# A nanobody against a Halochromatium nucleotidyltransferase domain

The starting design is a 113-residue nanobody (VHH) that has no reliably modelled position on its target, a nucleotidyltransferase domain-containing protein from Halochromatium sp. Nothing here is measured in the laboratory: every structure and effect is a computed prediction.

Target sequence: MQVQRQPPPNIAGRVQIHGEQINTQAILAEFADGLRARLGDRFAGLWLYGSQARGDAGPESDIDLILSLRGMERPGQEIDRILDLLAELNIKYQVLISVLPLEEGALETSQGAFWHNVRREGRAV

Starting nanobody: QVQLQESGGGLVQAGGSLRLSCAASGNTESLDLLGWYRQAPGKEREFVAAIKKSGTTYYADSVKGRFTISRDNAKNTVYLQMNSLKPEDTAVYYCASLVISYWGQGTQVTVSS

Computed backbone of the complex, before any changes:
């Protein structure tokens, strides 16, 4: 079953920066653009899961992401390549973006309750 | 699993210093990037600082020049040296892994005028 791409619900995706609400979708779009620039053809997708994807996030909820990669190396090396971007956005928007790097295809095939929940609730960014 | 245990919080006068520690335990590459967030009463949680296993550091603008993050990789412990403290720094400080979200229980820092 293919995960259908949809924008997140507006209410569930809001965060506040300096008293202004900022749409989580805008944050994710900026992050995805930065990832494409750094990873090029290795970027295979970005998937939102967790409370933001379910629509039950509070103002202080994490933004939980899976980064799908073609030719993934060790997870720590992959995070290191994007860490400046991650830190920049976390500081700019006063949020916690957490990223789990994963080989392309592994989201569809991984076993266990966590992965079943991610496939059910997750959304392409 | 990863466990994060903060310590070192307390009450301090403005202009003073505190040093927070975060002891990490368990096995995971999630220790490659550790950091601190804080939340004051009635405020949103905010990023404070982060440090890679390699030693590279990141700071929020509000704490640059006053706070220093460091780590001891042999002990899997991260430190936050907080100098020139202001009442605005009053918050619960949380240690966090930024690879996969793991959070400590928090340690209270209170800066009195």
């Amino acid at each position: 079953m293919q995960v259908q791409r949809q924008p997140p619900p507006n209410i569930a995706g809001r965060v506040q920066i300096h008293g202004e609400q900022i749409n989580t979708q805008a944050i994710l779009a900026e992050f995805a653009d930065g990832l494409r620039a750094r990873l090029g053809d290795r970027f295979a997708g970005l998937w939102l899961y967790g409370s933001q994807a379910r629509g039950d996030a509070g103002p202080e909820s994490d933004i939980d992401l899976i980064l799908s990669l073609r030719g993934m190396e060790r997870p720590g090396q992959e995070i290191d390549r994007i860490l400046d971007l991650l830190a920049e956005l976390n500081i700019k928007y006063q949020v916690l973006i957490s990223v789990l790097p994963l080989e392309e295809g592994a989201l569809e095939t991984s076993q266990g309750a966590f992965w079943h929940n991610v496939r059910r609730e997750g959304r392409a960014v | 699993q990863v466990q994060l245990q903060e310590s070192g919080g307390g009450l301090v006068q403005a202009g003073g210093s505190l040093r927070l520690s975060c002891a990490a335990s368990g096995n995971t590459e999630s220790l490659d990037l550790l950091g601190w967030y804080r939340q004051a009463p009635g405020k949103e949680r905010e990023f404070v600082a982060a440090i890679k296993k390699s030693g590279t550091t990141y700071y929020a603008d509000s704490v640059k020049g006053r706070f220093t993050i460091s780590r001891d990789n042999a002990k899997n412990t991260v430190y936050l040296q907080m100098n020139s403290l202001k009442p605005e720094d009053t918050a619960v400080y949380y240690c966090a892994s930024l690879v996969i979200s793991y959070w400590g229980q928090g340690t209270q820092v209170t800066v009195s005028s």

Numbering runs sequentially along each chain and follows no antibody scheme. All swaps are in the binder, and each candidate is compared with the parent sequence, the best design up to that point.

## The three CDR loops

The S101T candidate is predicted to bind less strongly than the parent sequence. The swap adds a methyl group in CDR3, but neither design has a dependable pose, so contacts cannot explain the difference. Ser101 stays.

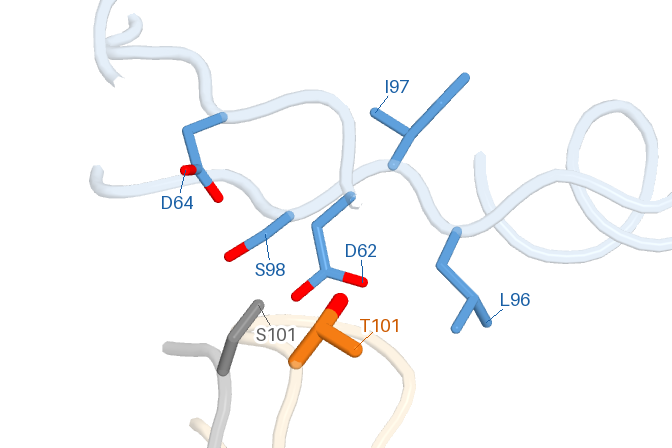
S101T, with the old side chain in gray, the new one in orange and target residues Asp62, Asp64, Leu96, Ile97 and Ser98 in blue. Here and below, any dashes link polar atoms that lie close in one sampled model; the discussion ignores those that don't recur across predictions.

Calculations indicate that D32Y, in CDR1, favors complex formation. Where the aspartate design has no settled position, Tyr32 lies against the target's helical Gly76 and Ile79. Glycine leaves room for a flat ring and isoleucine offers a nonpolar surface, which probably suits tyrosine better than a carboxylate. The swap is carried forward.

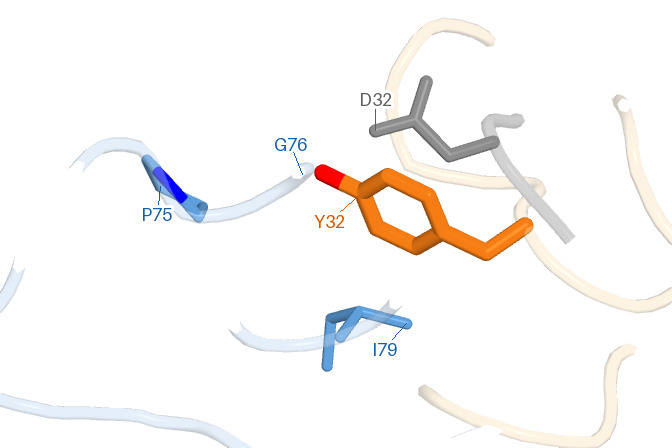
D32Y beside target Pro75, Gly76 and Ile79.

Together, E29L in CDR1 and K52N in CDR2 are likely a large improvement. Glu29 has no lasting contact, whereas Leu29 meets the target's nonpolar Pro75 and Leu100. Asn52 trades lysine's salt bridge with target Asp84 for a hydrogen bond to Asp80, still touching Leu83. The binder's Tyr32 also gains hydrogen bonds to target Asp80 and the Gly76 backbone. Both swaps are kept, though their contributions cannot be separated.

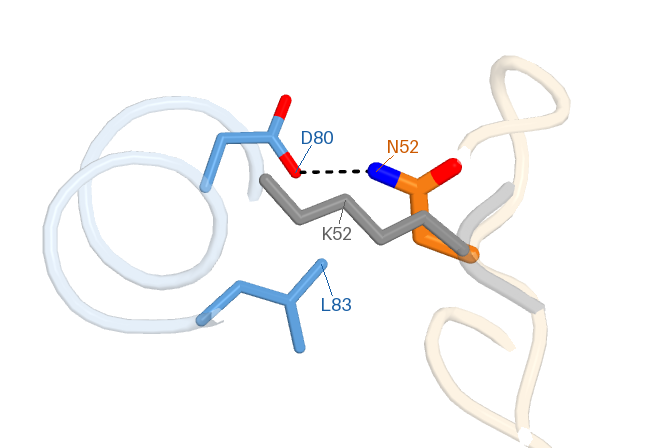
K52N near target Asp80 and Leu83, with the old binder laid onto the new pose.

Modelling Y58F with V99G suggests much poorer binding, with no reliable pose. In the parent, CDR2 Tyr58 rests on target Leu83, Asp84 and Ala87 and hydrogen-bonds to Asp84, a bond phenylalanine cannot make. CDR3 Val99 touches target Ile79 and Leu100 and pairs its backbone with the target's own Val99. Glycine removes that side chain and may loosen the pairing. Either change could be responsible, and both are dropped.

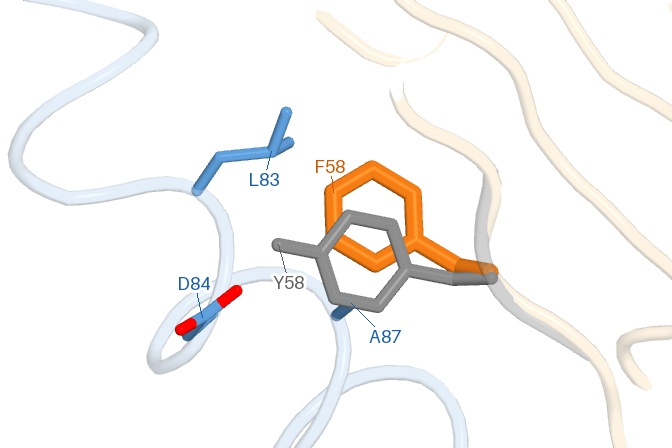
Y58F near target Leu83, Asp84 and Ala87, with the variant laid onto the earlier design's pose.

The candidate combining Y32E and N52M is a large predicted regression. The pose becomes uncertain once both of these hydrogen-bonding partners of target Asp80 are replaced. Glutamate would put a negative charge near that aspartate, and methionine cannot donate a side-chain hydrogen bond. Neither is adopted.

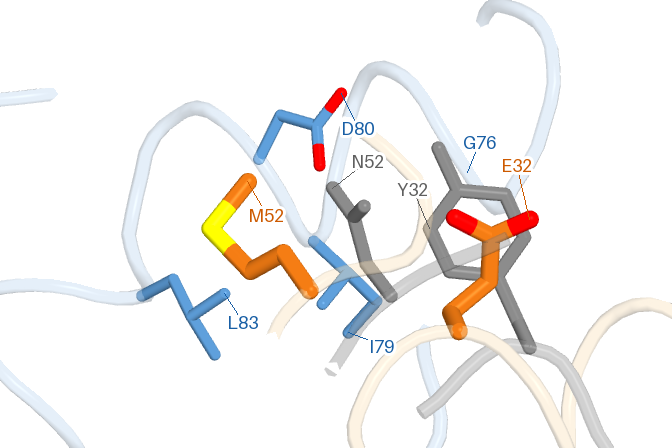
Y32E and N52M with target Gly76, Ile79, Asp80 and Leu83.

## CDR3 at the target's strand, and CDR2

The I100L candidate, altered in CDR3, is expected to bind less strongly than the parent. The binder's Ile100 sits against target Leu100, while its replacement only grazes that residue, Tyr49, Ser98 and Phe114. The backbone bond between the two Val99 residues disappears, as does binder Leu98's contact with target Leu96. Isoleucine's β-branch may help keep this segment extended, and it is retained.

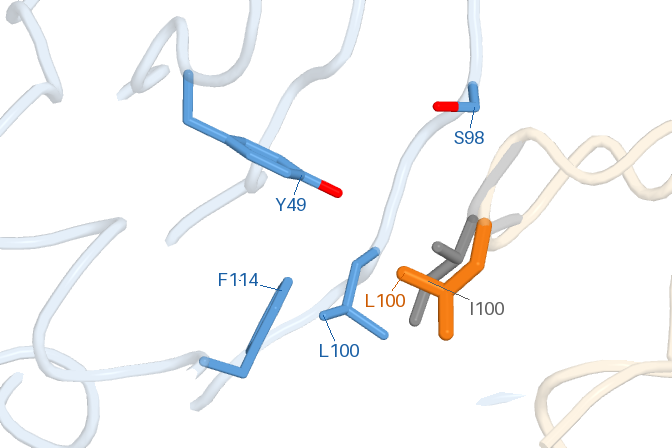
I100L among target Tyr49, Ser98, Leu100 and Phe114.

Calculations indicate that S54N, in CDR2, combined with I100L strongly disfavors complex formation. Ser54 has no steady contact in the parent, and Asn54 only brushes target Asp80. The new leucine does touch target Leu100, and binder Lys53 gains a salt bridge to Asp80. However, binder Tyr32 loses both hydrogen bonds, and binder Leu29 leaves target Leu100. The drop exceeds that of I100L alone, suggesting that S54N adds to the cost. The parent stands.

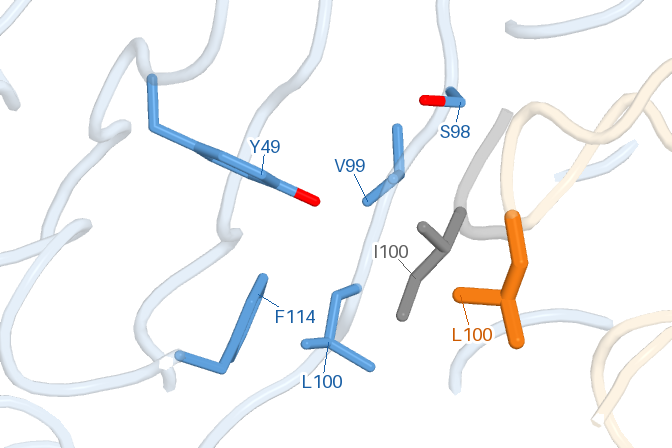
I100L near target Tyr49, Ser98, Val99, Leu100 and Phe114.

## The target's helical face and its flanks

L33M, in CDR1, is likely a large setback. Methionine keeps leucine's contact with target Leu83 and also reaches Ala87. Elsewhere, binder Leu29, Phe47 and Asn52 lose their respective links to target Leu100, Asn90 and Asp80. The longer side chain may disturb the surrounding fit, and Leu33 remains.

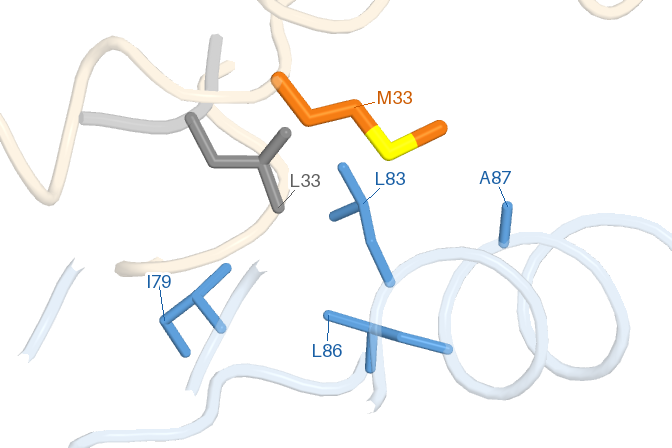
L33M against target Ile79, Leu83, Leu86 and Ala87.

Modelling L29I suggests better binding. The residue stays on target Pro75 but exchanges Leu100 for Ile79, while binder Leu98 loses touch with target Leu96. Isoleucine may fit this end of the helix better, although the contacts do not clearly explain the gain. Ile29 enters the parent sequence.

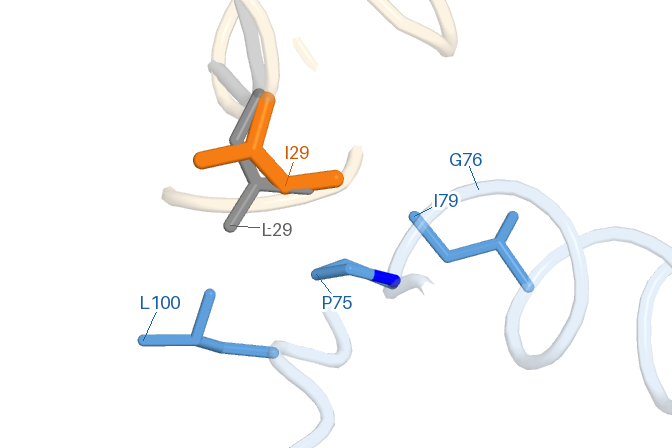
L29I with target Pro75, Gly76, Ile79 and Leu100.

The CDR2 pair N52Y and Y58K is computed to be a large regression, leaving no trustworthy pose. It replaces Asn52, which hydrogen-bonds to target Asp80 and touches Leu83, with a bulky ring. It also replaces Tyr58, which hydrogen-bonds to target Asp84, with a flexible, positive side chain. This candidate alone cannot assign the cause, and it is set aside.

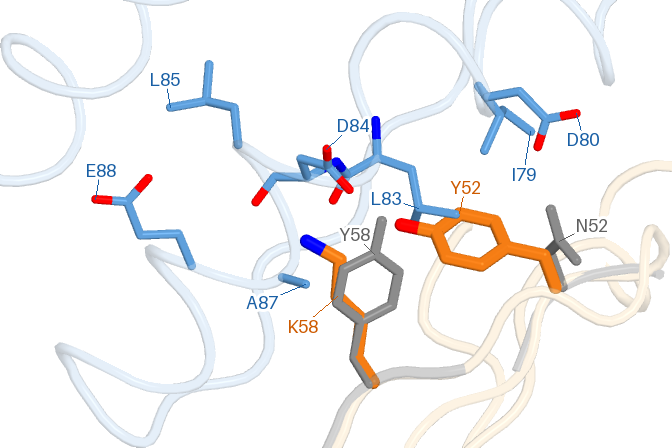
N52Y and Y58K near target Asp80, Leu83, Asp84 and Ala87, with the variant laid onto the earlier design's pose.

The S97D candidate is predicted to bind far less strongly than the parent. CDR3 Ser97 makes only marginal contact with target Leu96, yet aspartate leaves the complex without a defined pose. So slight a contact explains little, though a charge at the loop's base may be hard to accommodate. The swap is discarded.

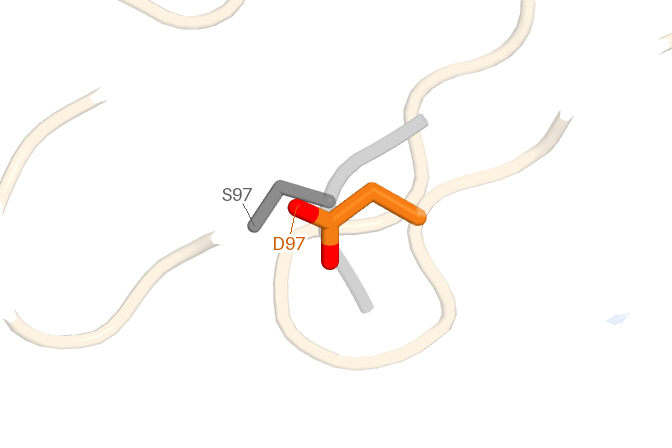
S97D, with no target residue close enough to be drawn.

Calculations indicate that Y32M strongly disfavors complex formation. Methionine still touches target Gly76, Ile79 and Asp80, but tyrosine's hydrogen bonds are gone and the pose shifts. Binder Leu33, Tyr58 and Leu98 gain contacts, while framework Tyr37, Arg45 and Glu46 lose theirs with target Val95, Asp62 and Gln94. A flexible chain seems a poor substitute for the ring, so Tyr32 stays.

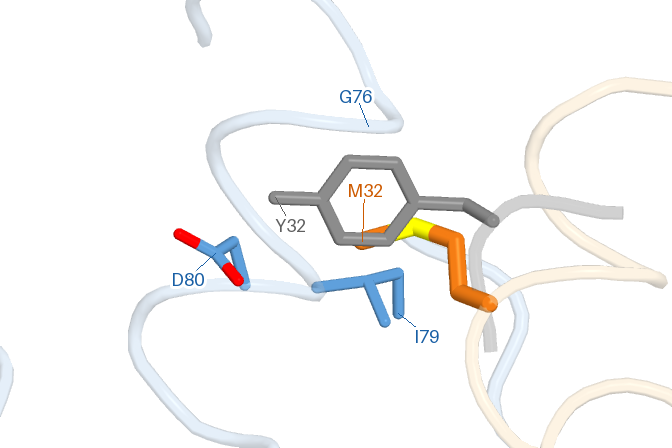
Y32M beside target Gly76, Ile79 and Asp80.

Y58K with S97T is likely an improvement. Lys58 preserves tyrosine's packing on target Leu83, Asp84 and Ala87 and turns the hydrogen bond to Asp84 into a salt bridge. Thr97, like serine, only skims target Leu96, but binder Leu98 regains contact there. Neither swap is isolated, although lysine's fit here points to N52Y as the likelier problem in the earlier pair. Both are carried forward.

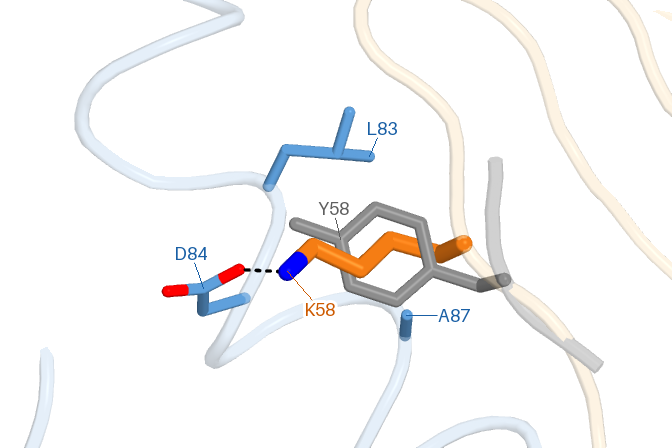
Y58K against target Leu83, Asp84 and Ala87.

Modelling Y32N with A96Y suggests much poorer binding, and no pose is well supported. In the current parent, Tyr32 covers target Pro75, Gly76 and Ile79 without its earlier hydrogen bonds, and asparagine offers little comparable surface. CDR3 Ala96 just reaches target Leu96, and a tyrosine might crowd the loop's base. Either could account for the result, and neither is kept.

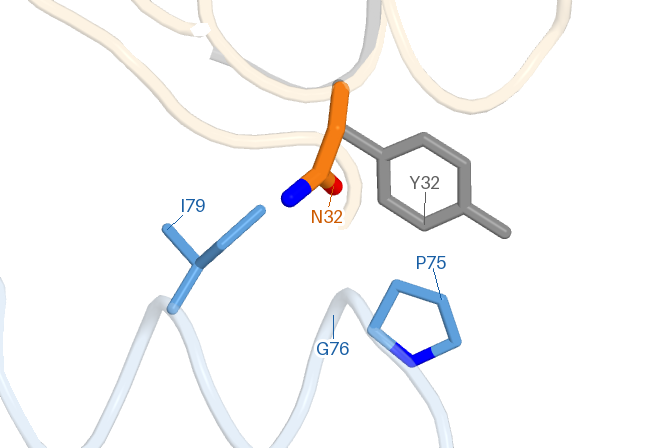
Y32N near target Pro75, Gly76 and Ile79, with the variant laid onto the earlier design's pose.

V99Y is a large predicted regression. The binder's Val99 forms backbone hydrogen bonds with target Val99 and Leu100 and nestles against the latter. With tyrosine the placement becomes unreliable, perhaps because the ring is too large to let the two backbones meet. Valine is retained.

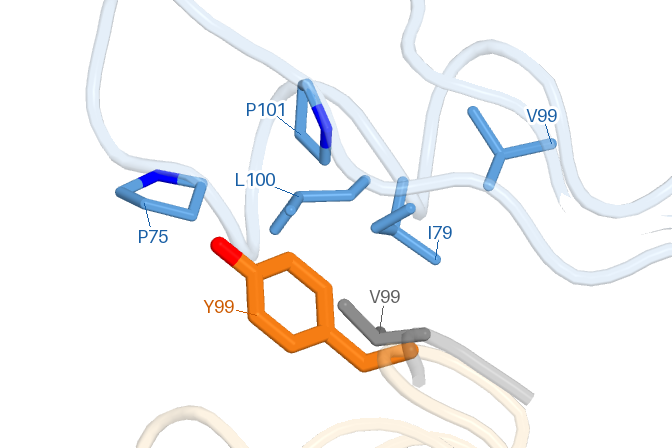
V99Y among target Pro75, Ile79, Val99, Leu100 and Pro101.

The Y32F candidate is expected to bind about as strongly as the parent. Phenylalanine covers the same target residues, Pro75, Gly76 and Ile79. Set beside the methionine result, this suggests that the ring matters and the hydroxyl is dispensable in this parent, which keeps Tyr32.

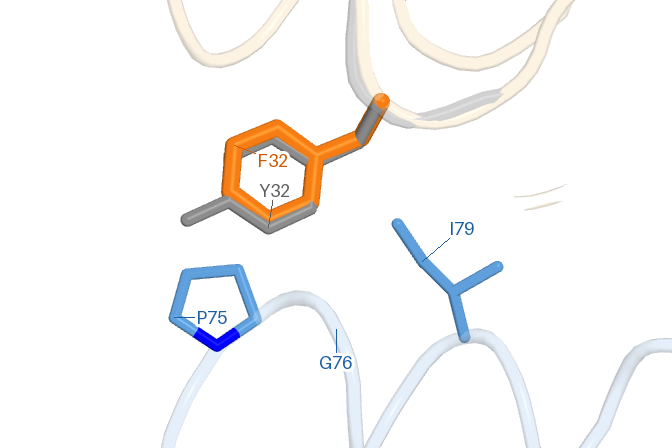
Y32F on target Pro75, Gly76 and Ile79.

Calculations indicate that T56A, in CDR2, is roughly neutral toward complex formation. Alanine loses threonine's hydrogen bond to target Asp80 and most of its contact with Leu83. Other CDR2 residues also reach Asp80, which may make that bond redundant. The parent is unchanged.

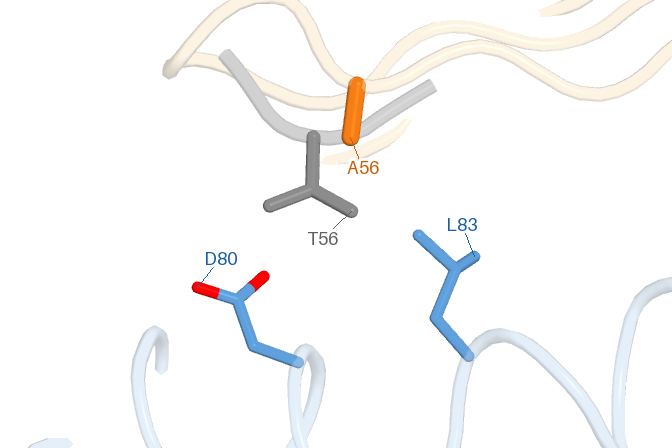
T56A near target Asp80 and Leu83.

## The assembled interface

The best design carries E29I, D32Y, K52N, Y58K and S97T. It has a confidently modelled interface and is predicted to bind far better than the start.

Final nanobody: QVQLQESGGGLVQAGGSLRLSCAASGNTISLYLLGWYRQAPGKEREFVAAINKSGTTKYADSVKGRFTISRDNAKNTVYLQMNSLKPEDTAVYYCATLVISYWGQGTQVTVSS

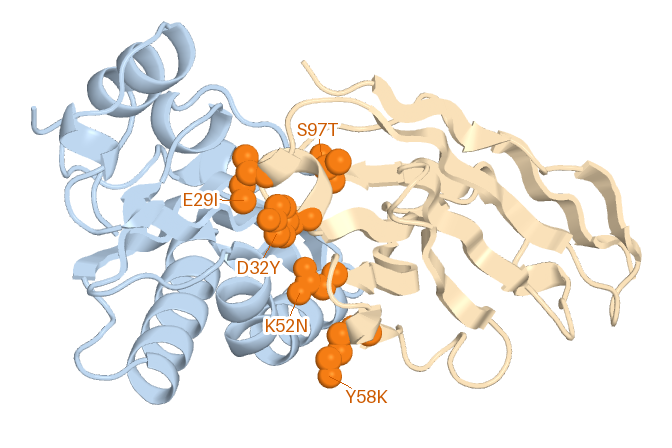
The whole final complex, with the target in pale blue, the binder in pale orange and side chains that differ from the start as orange spheres.

Along the target's helix, the predictions favor nonpolar CDR1 residues: isoleucine at binder position 29 on Pro75, an aromatic ring at 32 over Pro75, Gly76 and Ile79, and leucine at 33 on Ile79 and Leu83. The helix's acidic residues suit CDR2 donors, with Asn52, Ser54 and Thr56 at target Asp80 and Lys58 at Asp84, though Thr56 appears optional.

At the target's strand, the predictions favor backbone pairing through binder Leu98 and Val99, with compact, β-branched side chains at 99 and 100. Binder Ser101 hydrogen-bonds to target Asp62 and Asp64. Untested framework residues complete the interface, including Tyr37 and Phe47 at target Asn90, Gln39 and Arg45 at Glu60, and Trp103 at Asp62 and Leu96.

The predictions argue against losing the ring at binder position 32, methionine at 33, aspartate at 97, tyrosine at 99, leucine at 100 and, less firmly, bulk at 52 or threonine at 101. They also caution against new local contacts that come at the expense of the wider fit across helix and strand.